A surface that mixes charged and greasy groups poses a double problem: a binder must compensate the charges it strips of water while fitting closely against the nonpolar parts. The site considered here, on a toxin from Alphaproteobacteria, combines acid-rich helices, hydrophobic side chains and an exposed strand, and the binder is a nanobody. All structures and outcomes below come from computation, and none has been checked by experiment.

Target sequence: MPASNLTAYRLTPAAQCDLEDIWLYTAQTWSMAQADRYTDIIEDTFDRLLFMPEMARERPEFDPPVRIHPSSRHLIIYRVEQDQLIILRVLGAGQDWQTILRAADQ

Starting nanobody: QVQLQESGGGLVQAGGSLRLSCAASGNTVNINGAGWYRQAPGKEREFVAGILGPDELIYADSVKGRFTISRDNAKNTVYLQMNSLKPEDTAVYYCAVREERYRGGLVVSLYWGQGTQVTVSS

Folding the sequences together gives this model.
Amino acid sequence: MPASNLTAYRLTPAAQCDLEDIWLYTAQTWSMAQADRYTDIIEDTFDRLLFMPEMARERPEFDPPVRIHPSSRHLIIYRVEQDQLIILRVLGAGQDWQTILRAADQ
Amino acid sequence: QVQLQESGGGLVQAGGSLRLSCAASGNTVNINGAGWYRQAPGKEREFVAGILGPDELIYADSVKGRFTISRDNAKNTVYLQMNSLKPEDTAVYYCAVREERYRGGLVVSLYWGQGTQVTVSS
């Protein structure tokens, strides 16, 4: 079942910073071209989530609940609020993302 | 602004076929991010088929093997070929198109058409 008739997705400032950090790390480690390609893949995943927000289940262990969907080596943390899909964070799959998300529950 | 015009709906007998079109006009339109949804009376709008990327097509289980989504970038048009139609396919069908994404942008909008009625009789 679709959550709602979404009209947009939106990145929080934290998610925007997450993407910038991913780009910088990738560019420094490999190349600017690879950084562009990798972040394009992540943003393509945002595009997919906008069409099918229920691909990931709600996680009630977080308050408010979030949905978590993988993209390459990262996790996209998002919620649906009214008619918008909110991209909350883009965290490394190897990071302690559970602790990071529980700290943000406040 | 992006404007969407759906066409191709109508009345058809079970087992028949229809082809829906969704023509996009306006500033820049990204057809790689487009999809079809439907809403039957008394039900929530549901996803039918989407073009989610250059090589990624997605179909709802209820339409796999019967419906085909495609695009014509030169015409800024997305199509839904519907074969082997069933009465439960009766719904208003809506096209949705995602605006062109710009790097560093904080918001990406999804635009919706006004819908086209598909009615499948027994």
């Amino acid at each position: 079942m679709p959550a709602s008739n979404l009209t947009a997705y939106r990145l929080t400032p934290a998610a925007q910073c997450d993407l910038e950090d991913i780009w910088l790390y990738t560019a420094q480690t490999w190349s600017m071209a690879q950084a562009d390609r990798y972040t394009d893949i992540i943003e393509d995943t945002f595009d997919r989530l906008l069409f099918m927000p229920e691909m990931a289940r709600e996680r009630p262990e977080f308050d408010p609940p979030v949905r978590i969907h993988p993209s390459s080596r990262h996790l996209i943390i998002y919620r649906v609020e009214q008619d918008q899909l909110i991209i909350l964070r883009v965290l490394g799959a190897g990071q302690d993302w559970q602790t990071i998300l529980r700290a943000a529950d406040q | 602004q992006v404007q969407l015009q759906e066409s191709g709906g109508g009345l058809v007998q079970a087992g028949g076929s229809l082809r829906l079109s969704c023509a996009a006009s306006g500033n820049t339109v990204n057809i790689n991010g487009a999809g079809w949804y439907r809403q039957a009376p008394g039900k929530e709008r549901e996803f039918v088929a989407g073009i989610l990327g250059p090589d990624e097509l997605i179909y709802a289980d209820s339409v796999k093997g019967r419906f085909t989504i495609s695009r014509d970038n030169a015409k800024n048009t997305v199509y839904l070929q519907m074969n082997s139609l069933k009465p439960e396919d009766t719904a208003v069908y809506y096209c949705a198109v995602r605006e062109e994404r710009y790097r560093g942008g904080l918001v990406v909008s999804l635009y919706w058409g006004q819908g086209t009625q598909v009615t499948v009789s027994s």

Residues are numbered sequentially along each chain, not by an antibody scheme. At the outset, the nanobody's CDR3 loop pairs backbone to backbone with target T7, Y9 and L11 and reaches the acidic residues with arginines, while CDR2 and the framework cover target R48, F51 and M52. Each step mutates the parent sequence, meaning the best nanobody so far.

The first step changes G to T at position 33 in CDR1, where glycine only grazes target F51. The variant ranks lower. Threonine hydrogen-bonds to target D47 and touches F51, but binder R101 loses its salt bridge to target D44 and binder I58 leaves target M52. The local gain seems to be paid for elsewhere.

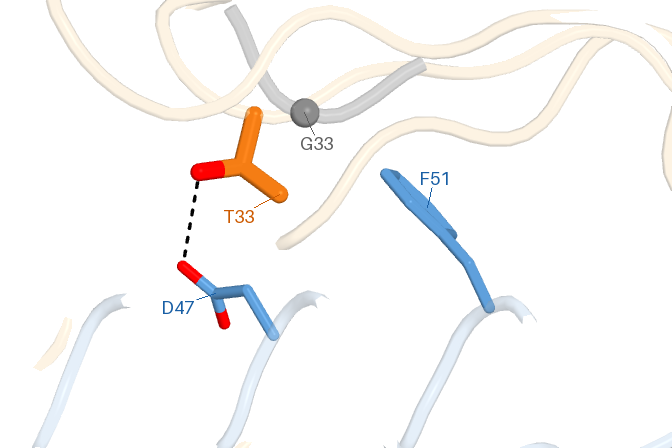
G to T at position 33 beside target D47 and F51, with the old side chain gray, the new one orange and target residues blue. Here and below, any dashes link polar atoms that lie close in one sampled model; the description keeps to bonds found in a majority of the models.

Next comes A to K at position 96, at the base of CDR3, where alanine also just brushes target F51. The modelled interface deteriorates sharply. Lysine lies against F51 and hydrogen-bonds to its backbone, but the nanobody binds in a different pose, suggesting that the original arrangement cannot house a long, charged side chain here.

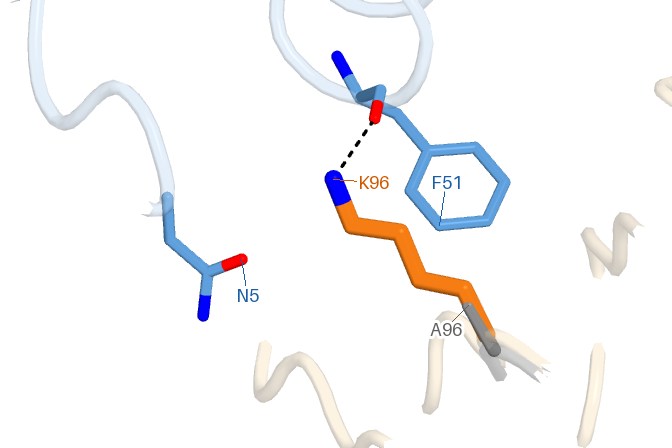
A to K at position 96 near target N5 and F51, with the old binder laid onto the new pose.

The mutation R to G at position 101 removes a CDR3 side chain that rests against target E43 and forms salt bridges with E43, D44 and D47. A weaker binder is expected. Glycine keeps no steady contact, and a new backbone hydrogen bond from binder G104 to target E43 apparently cannot replace a positive charge among these carboxylates.

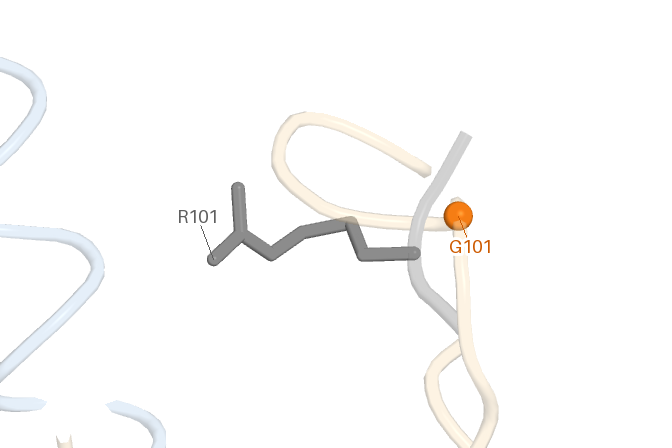
R to G at position 101, with the old binder laid onto the new pose and no target residue close enough to draw.

The following step pairs A to W at position 96, at the edge of target F51, with R to F at position 101, in the acidic cluster. It comes out far behind in the prediction. No reliable pose emerges, so contacts cannot be read. Crowding and lost salt bridges are both plausible causes, and the pair does not separate them.

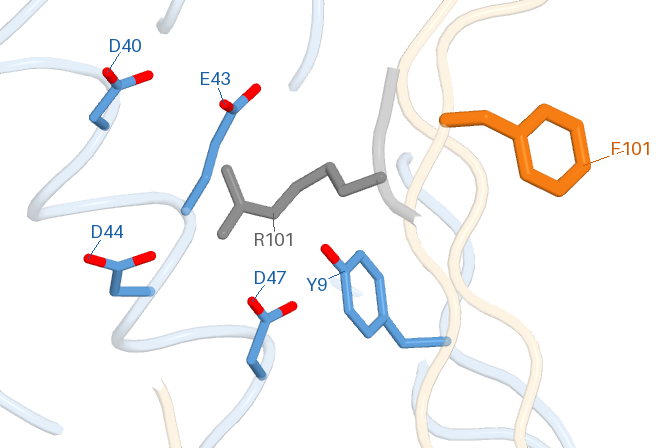
R to F at position 101 near target Y9, D40, E43, D44 and D47, with the variant laid onto the parent's pose.

Another pair combines E to N at position 56 with R to Y at position 103. The CDR2 glutamate forms a salt bridge with target R48; the CDR3 arginine bridges to target D36 and D40 and hydrogen-bonds to T39. This variant ranks far lower, again without a trustworthy pose. Neutralizing both residues probably sacrifices too much charge complementarity, though their shares are unknown.

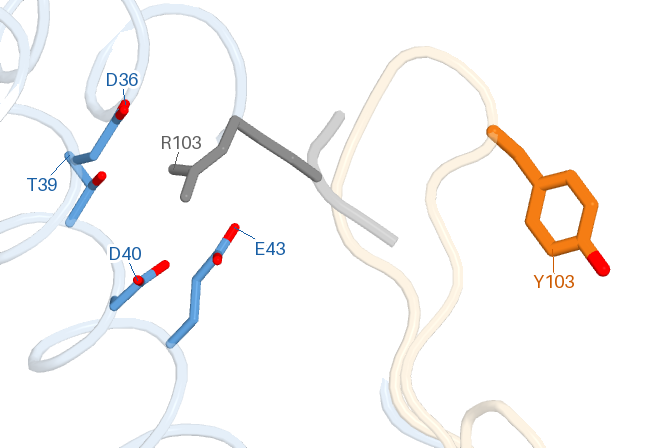
R to Y at position 103 near target D36, T39, D40 and E43, with the variant laid onto the parent's pose.

Combining R to G at position 101 with R to M at position 103 alters both arginines that face the acidic stretch from target D36 to D47. The modelled interaction gets much weaker. Glycine only skims target Y9 and E43, methionine finds no lasting partner, and even the framework hydrogen bonds from binder Y37 and W112 disappear. The drop exceeds that for the glycine mutation alone, which suggests that R103 also helps anchor the loop.

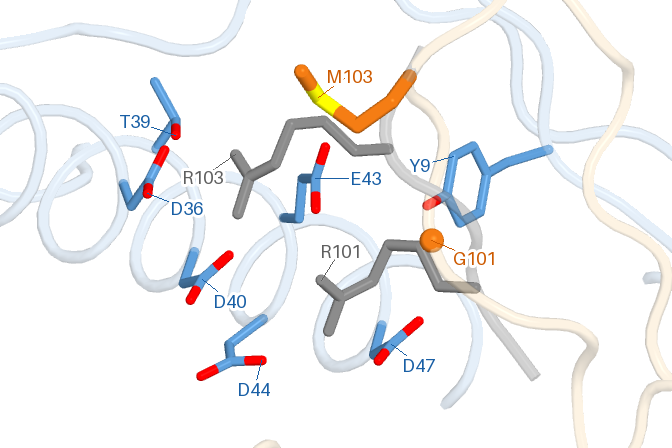
R to G at position 101 and R to M at position 103, near target Y9, D36, T39, D40, E43, D44 and D47.

The next mutation is G to F at position 104, a CDR3 glycine with no steady target contact. The modelled interface improves. The ring settles among target L19, E20, W23, T39 and E43, while the residue's backbone hydrogen-bonds to Q16 and E43. Phenylalanine probably buries nonpolar surface that glycine leaves uncovered. F104 enters the parent sequence.

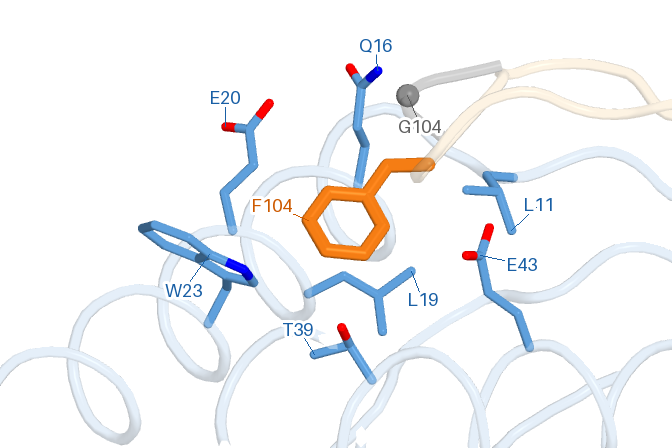
G to F at position 104 among target L11, Q16, L19, E20, W23, T39 and E43.

Two conservative mutations follow: R to K at position 101, among the target's acids, and L to I at position 110, where leucine pairs with the backbone of target T7 and touches T7, L50 and F51. The variant comes out behind in the prediction. Lysine keeps the salt bridge to target D47 and hydrogen-bonds to Y9 and the E43 backbone, but loses the bridges to E43 and D44. Isoleucine no longer reaches F51. Either loss could matter, since the same charge or size does not guarantee the same fit.

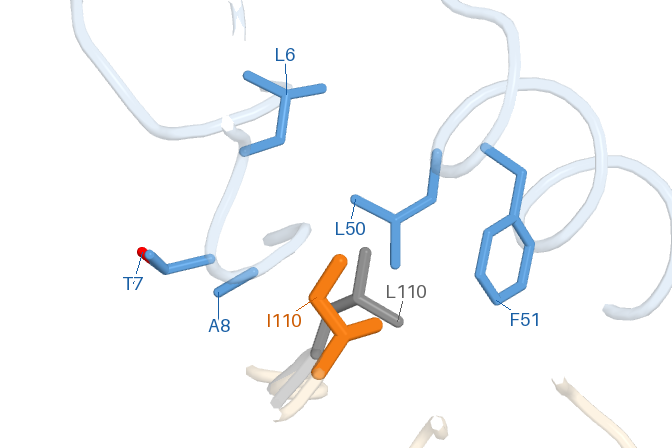
L to I at position 110 near target L6, T7, A8, L50 and F51.

The next step changes L to N at position 52, a CDR2 leucine against target R48 and F51, and G to D at position 105, which lightly touches target L11 and E43. The ranking is essentially unchanged, and the parent sequence stays. Asparagine shifts to target D44, binder I58 moves from target M52 to R48, and the aspartate remains peripheral. The exchanges may simply balance.

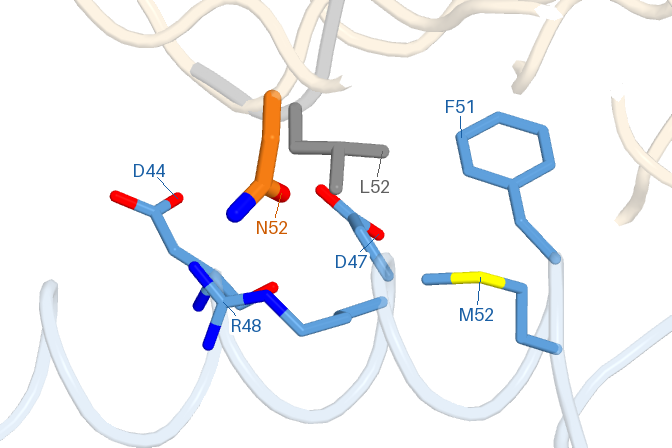
L to N at position 52 near target D44, D47, R48, F51 and M52.

With R to A at position 101, a methyl group replaces the arginine bridging target E43, D44 and D47. The result is expected to be a weaker binder. Like glycine, alanine holds no steady contact, so even with F104 present the missing salt bridges appear to count.

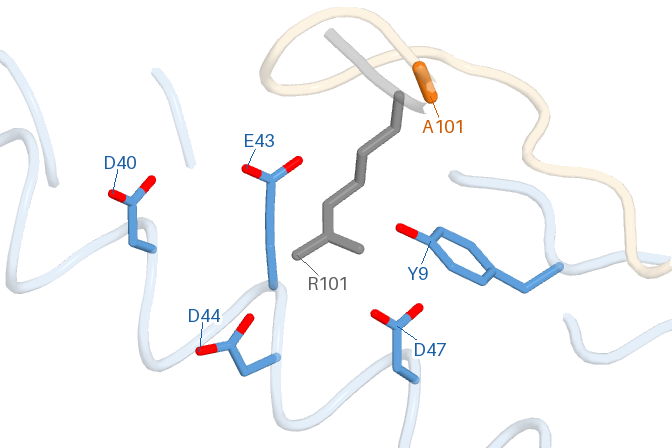
R to A at position 101 near target Y9, D40, E43, D44 and D47.

The mutation R to L at position 101 offers the same acids a larger hydrocarbon. The modelled interface deteriorates greatly. Leucine finds no stable partner, and binder Y37, L110 and W112 lose contacts with target F51 and N5. Nonpolar bulk seems no substitute for charge here, and may also disturb how the loop sits.

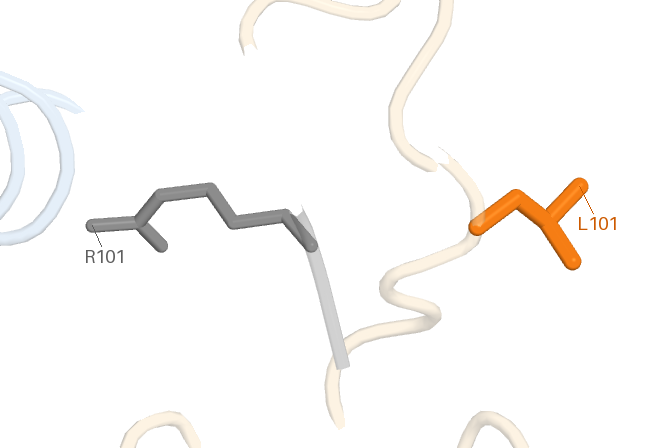
R to L at position 101, with the old binder laid onto the new pose and no target residue close enough to draw.

Further along CDR3, G to P at position 105 accompanies V to S at position 107. The glycine skims target L11 and E43, and the valine leans on target R10. The pair ranks lower. Proline remains marginal, while serine only brushes target A8, Y9 and R10. Either a stiffened loop or the loss of valine, which favors strand conformations, could be responsible.

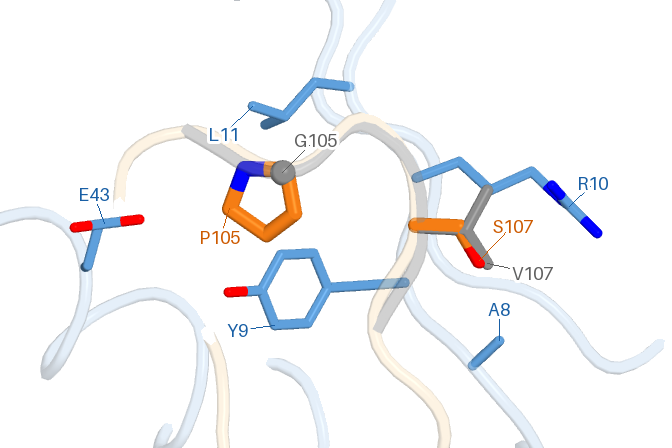
G to P at position 105 and V to S at position 107, near target A8, Y9, R10, L11 and E43.

The mutation R to F at position 98 replaces a CDR3 arginine that lies against target D47 and forms a salt bridge with it. The modelled interaction gets weaker. The ring touches target D47, L50 and F51, but binder L110 loses F51, and binder I58 and W112 also give up contacts. The new packing probably competes with existing packing while depriving D47 of a charged partner.

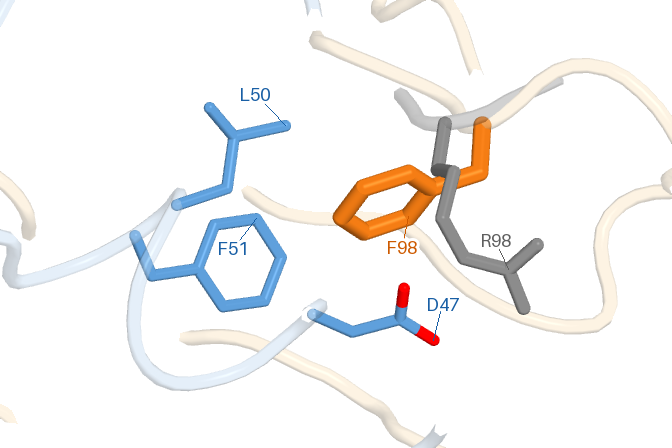
R to F at position 98 near target D47, L50 and F51.

Back in CDR2, L to I at position 52 moves the branch point of the side chain resting on target R48 and F51. This variant comes out ahead in the prediction. Isoleucine keeps both contacts and adds target D44. Elsewhere, binder R101 trades its salt bridge with target E43 for a hydrogen bond to that residue's backbone, and binder L110 leaves target F51. A better local fit is plausible, although these mixed changes do not fully explain the gain. I52 joins F104 in the parent sequence.

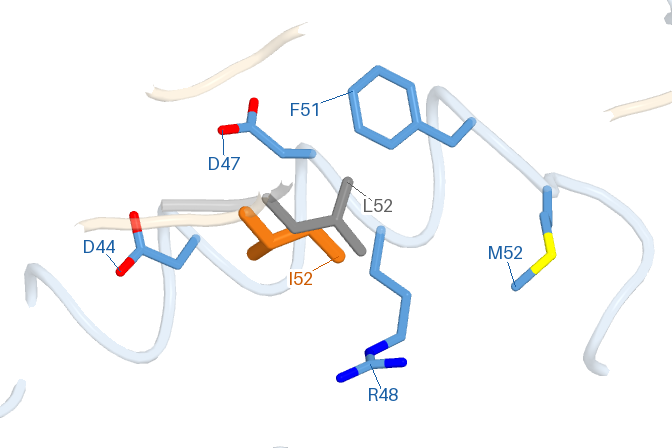
L to I at position 52 near target D44, D47, R48, F51 and M52.

The next step makes R to K at position 98, the partner of target D47, and L to F at position 106, which pairs with the backbone of target L11 and touches L11 and Q16. A weaker binder is predicted. Lysine preserves the salt bridge and phenylalanine the backbone pairing, but the packing against L11 goes, and binder R101 loses its hold on target E43 and D44. Either mutation might have unsettled the loop.

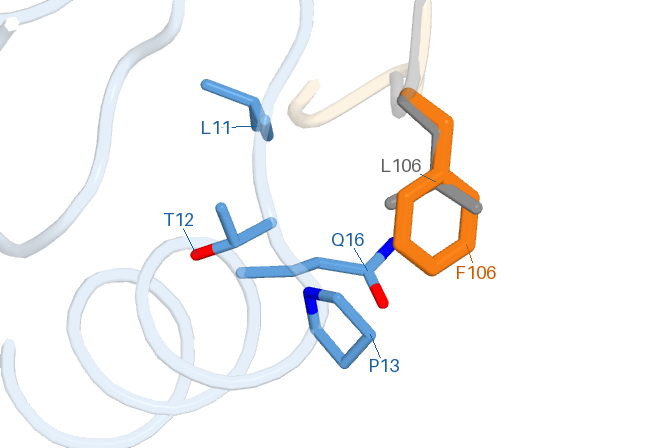
L to F at position 106 near target L11, T12, P13 and Q16.

In CDR1, G to R at position 33 replaces a glycine that now grazes target D47 and F51. The prediction stays about level, so the mutation is not kept. Arginine forms salt bridges with target D44 and D47 and touches F51; binder L110 regains F51, while binder I52 loses D44. Because other binder arginines already serve these acids, extra bridges may add little.

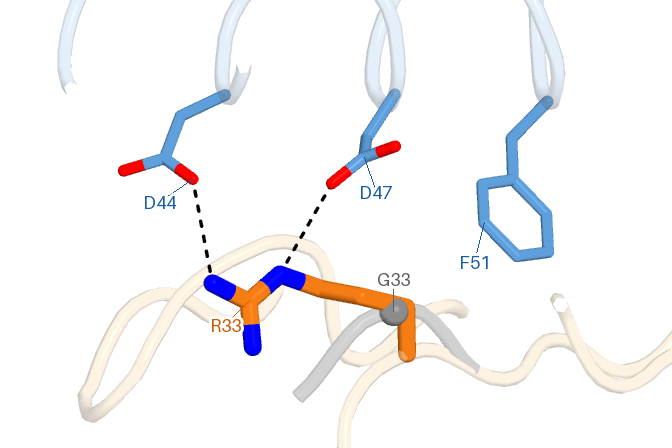
G to R at position 33 near target D44, D47 and F51.

The mutation F to K at position 104 exchanges the ring lodged among target L19, E20, W23, T39 and E43 for a positive charge. The variant ranks lower. Despite the nearby glutamates, lysine makes no steady contact, and neighboring binder R103 lets go of target D36. This hollow appears to reward nonpolar packing more than charge.

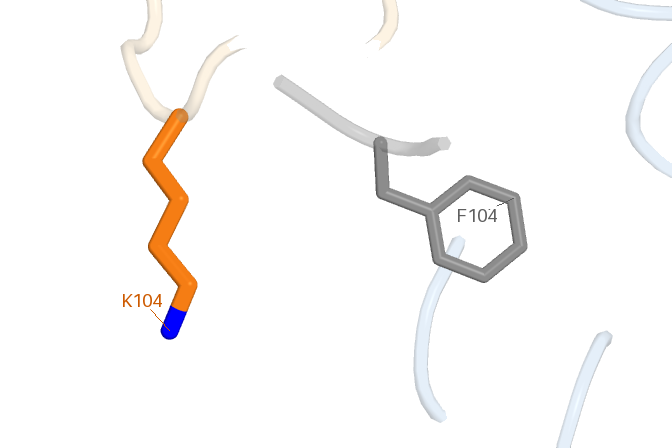
F to K at position 104, with the old binder laid onto the new pose and no target residue close enough to draw.

Another step combines G to R at position 33, beside target D47 and F51, with S to R at position 109, where serine lightly touches target T7 and A8. The modelled interaction gets stronger, and both mutations are kept. R33 again bridges to target D44 and D47 and touches F51, while R109 remains as peripheral as the serine. Since R33 alone makes no clear difference in the same parent sequence, R109 seems to supply the gain, alone or together with R33, but its contacts do not explain why.

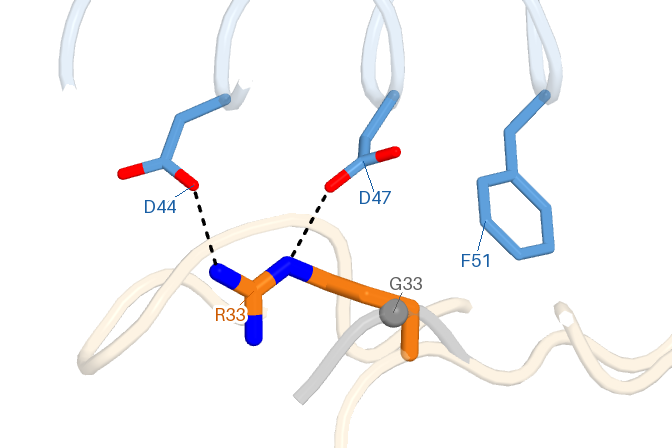
G to R at position 33 near target D44, D47 and F51.

This variant, carrying R33, I52, F104 and R109, is the best overall. It ranks far higher than the starting nanobody, and its interface is predicted with confidence.

Final nanobody: QVQLQESGGGLVQAGGSLRLSCAASGNTVNINRAGWYRQAPGKEREFVAGIIGPDELIYADSVKGRFTISRDNAKNTVYLQMNSLKPEDTAVYYCAVREERYRFGLVVRLYWGQGTQVTVSS

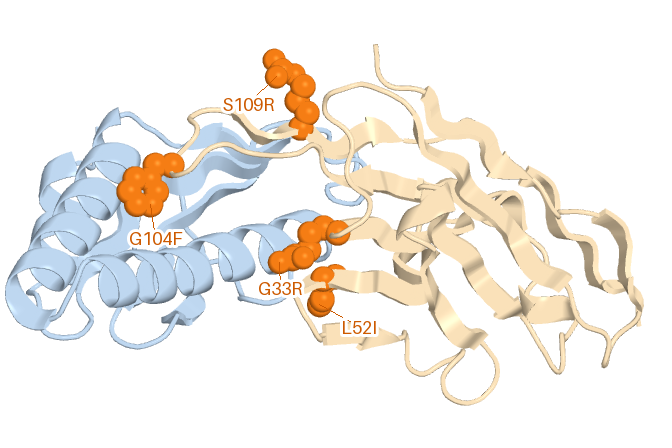
The final complex, with the target pale blue, the binder pale orange and side chains that differ from the start as orange spheres.

The predictions favor a binder that matches each part of this site separately. Target D36, D40, D44 and D47 call for long, positive side chains, supplied by binder R98, R103 and, most clearly, R101, with R33 adding bridges of uncertain value. The hollow by target L19 and W23 suits an aromatic ring at binder position 104. Around target R48, F51 and M52, the favored design uses binder Y37, F47, I52 and I58 for packing and E56 for the opposite charge to R48. Binder L106, V108 and L110 pair with the target strand, V107 covers target R10, and arginine is favored at position 109 for reasons that remain unclear.

The predictions argue against neutral replacements for the CDR3 arginines, lysine at position 104, threonine at position 33 and a long side chain at position 96. More generally, they disfavor mutations that win a local contact while displacing the surrounding ones.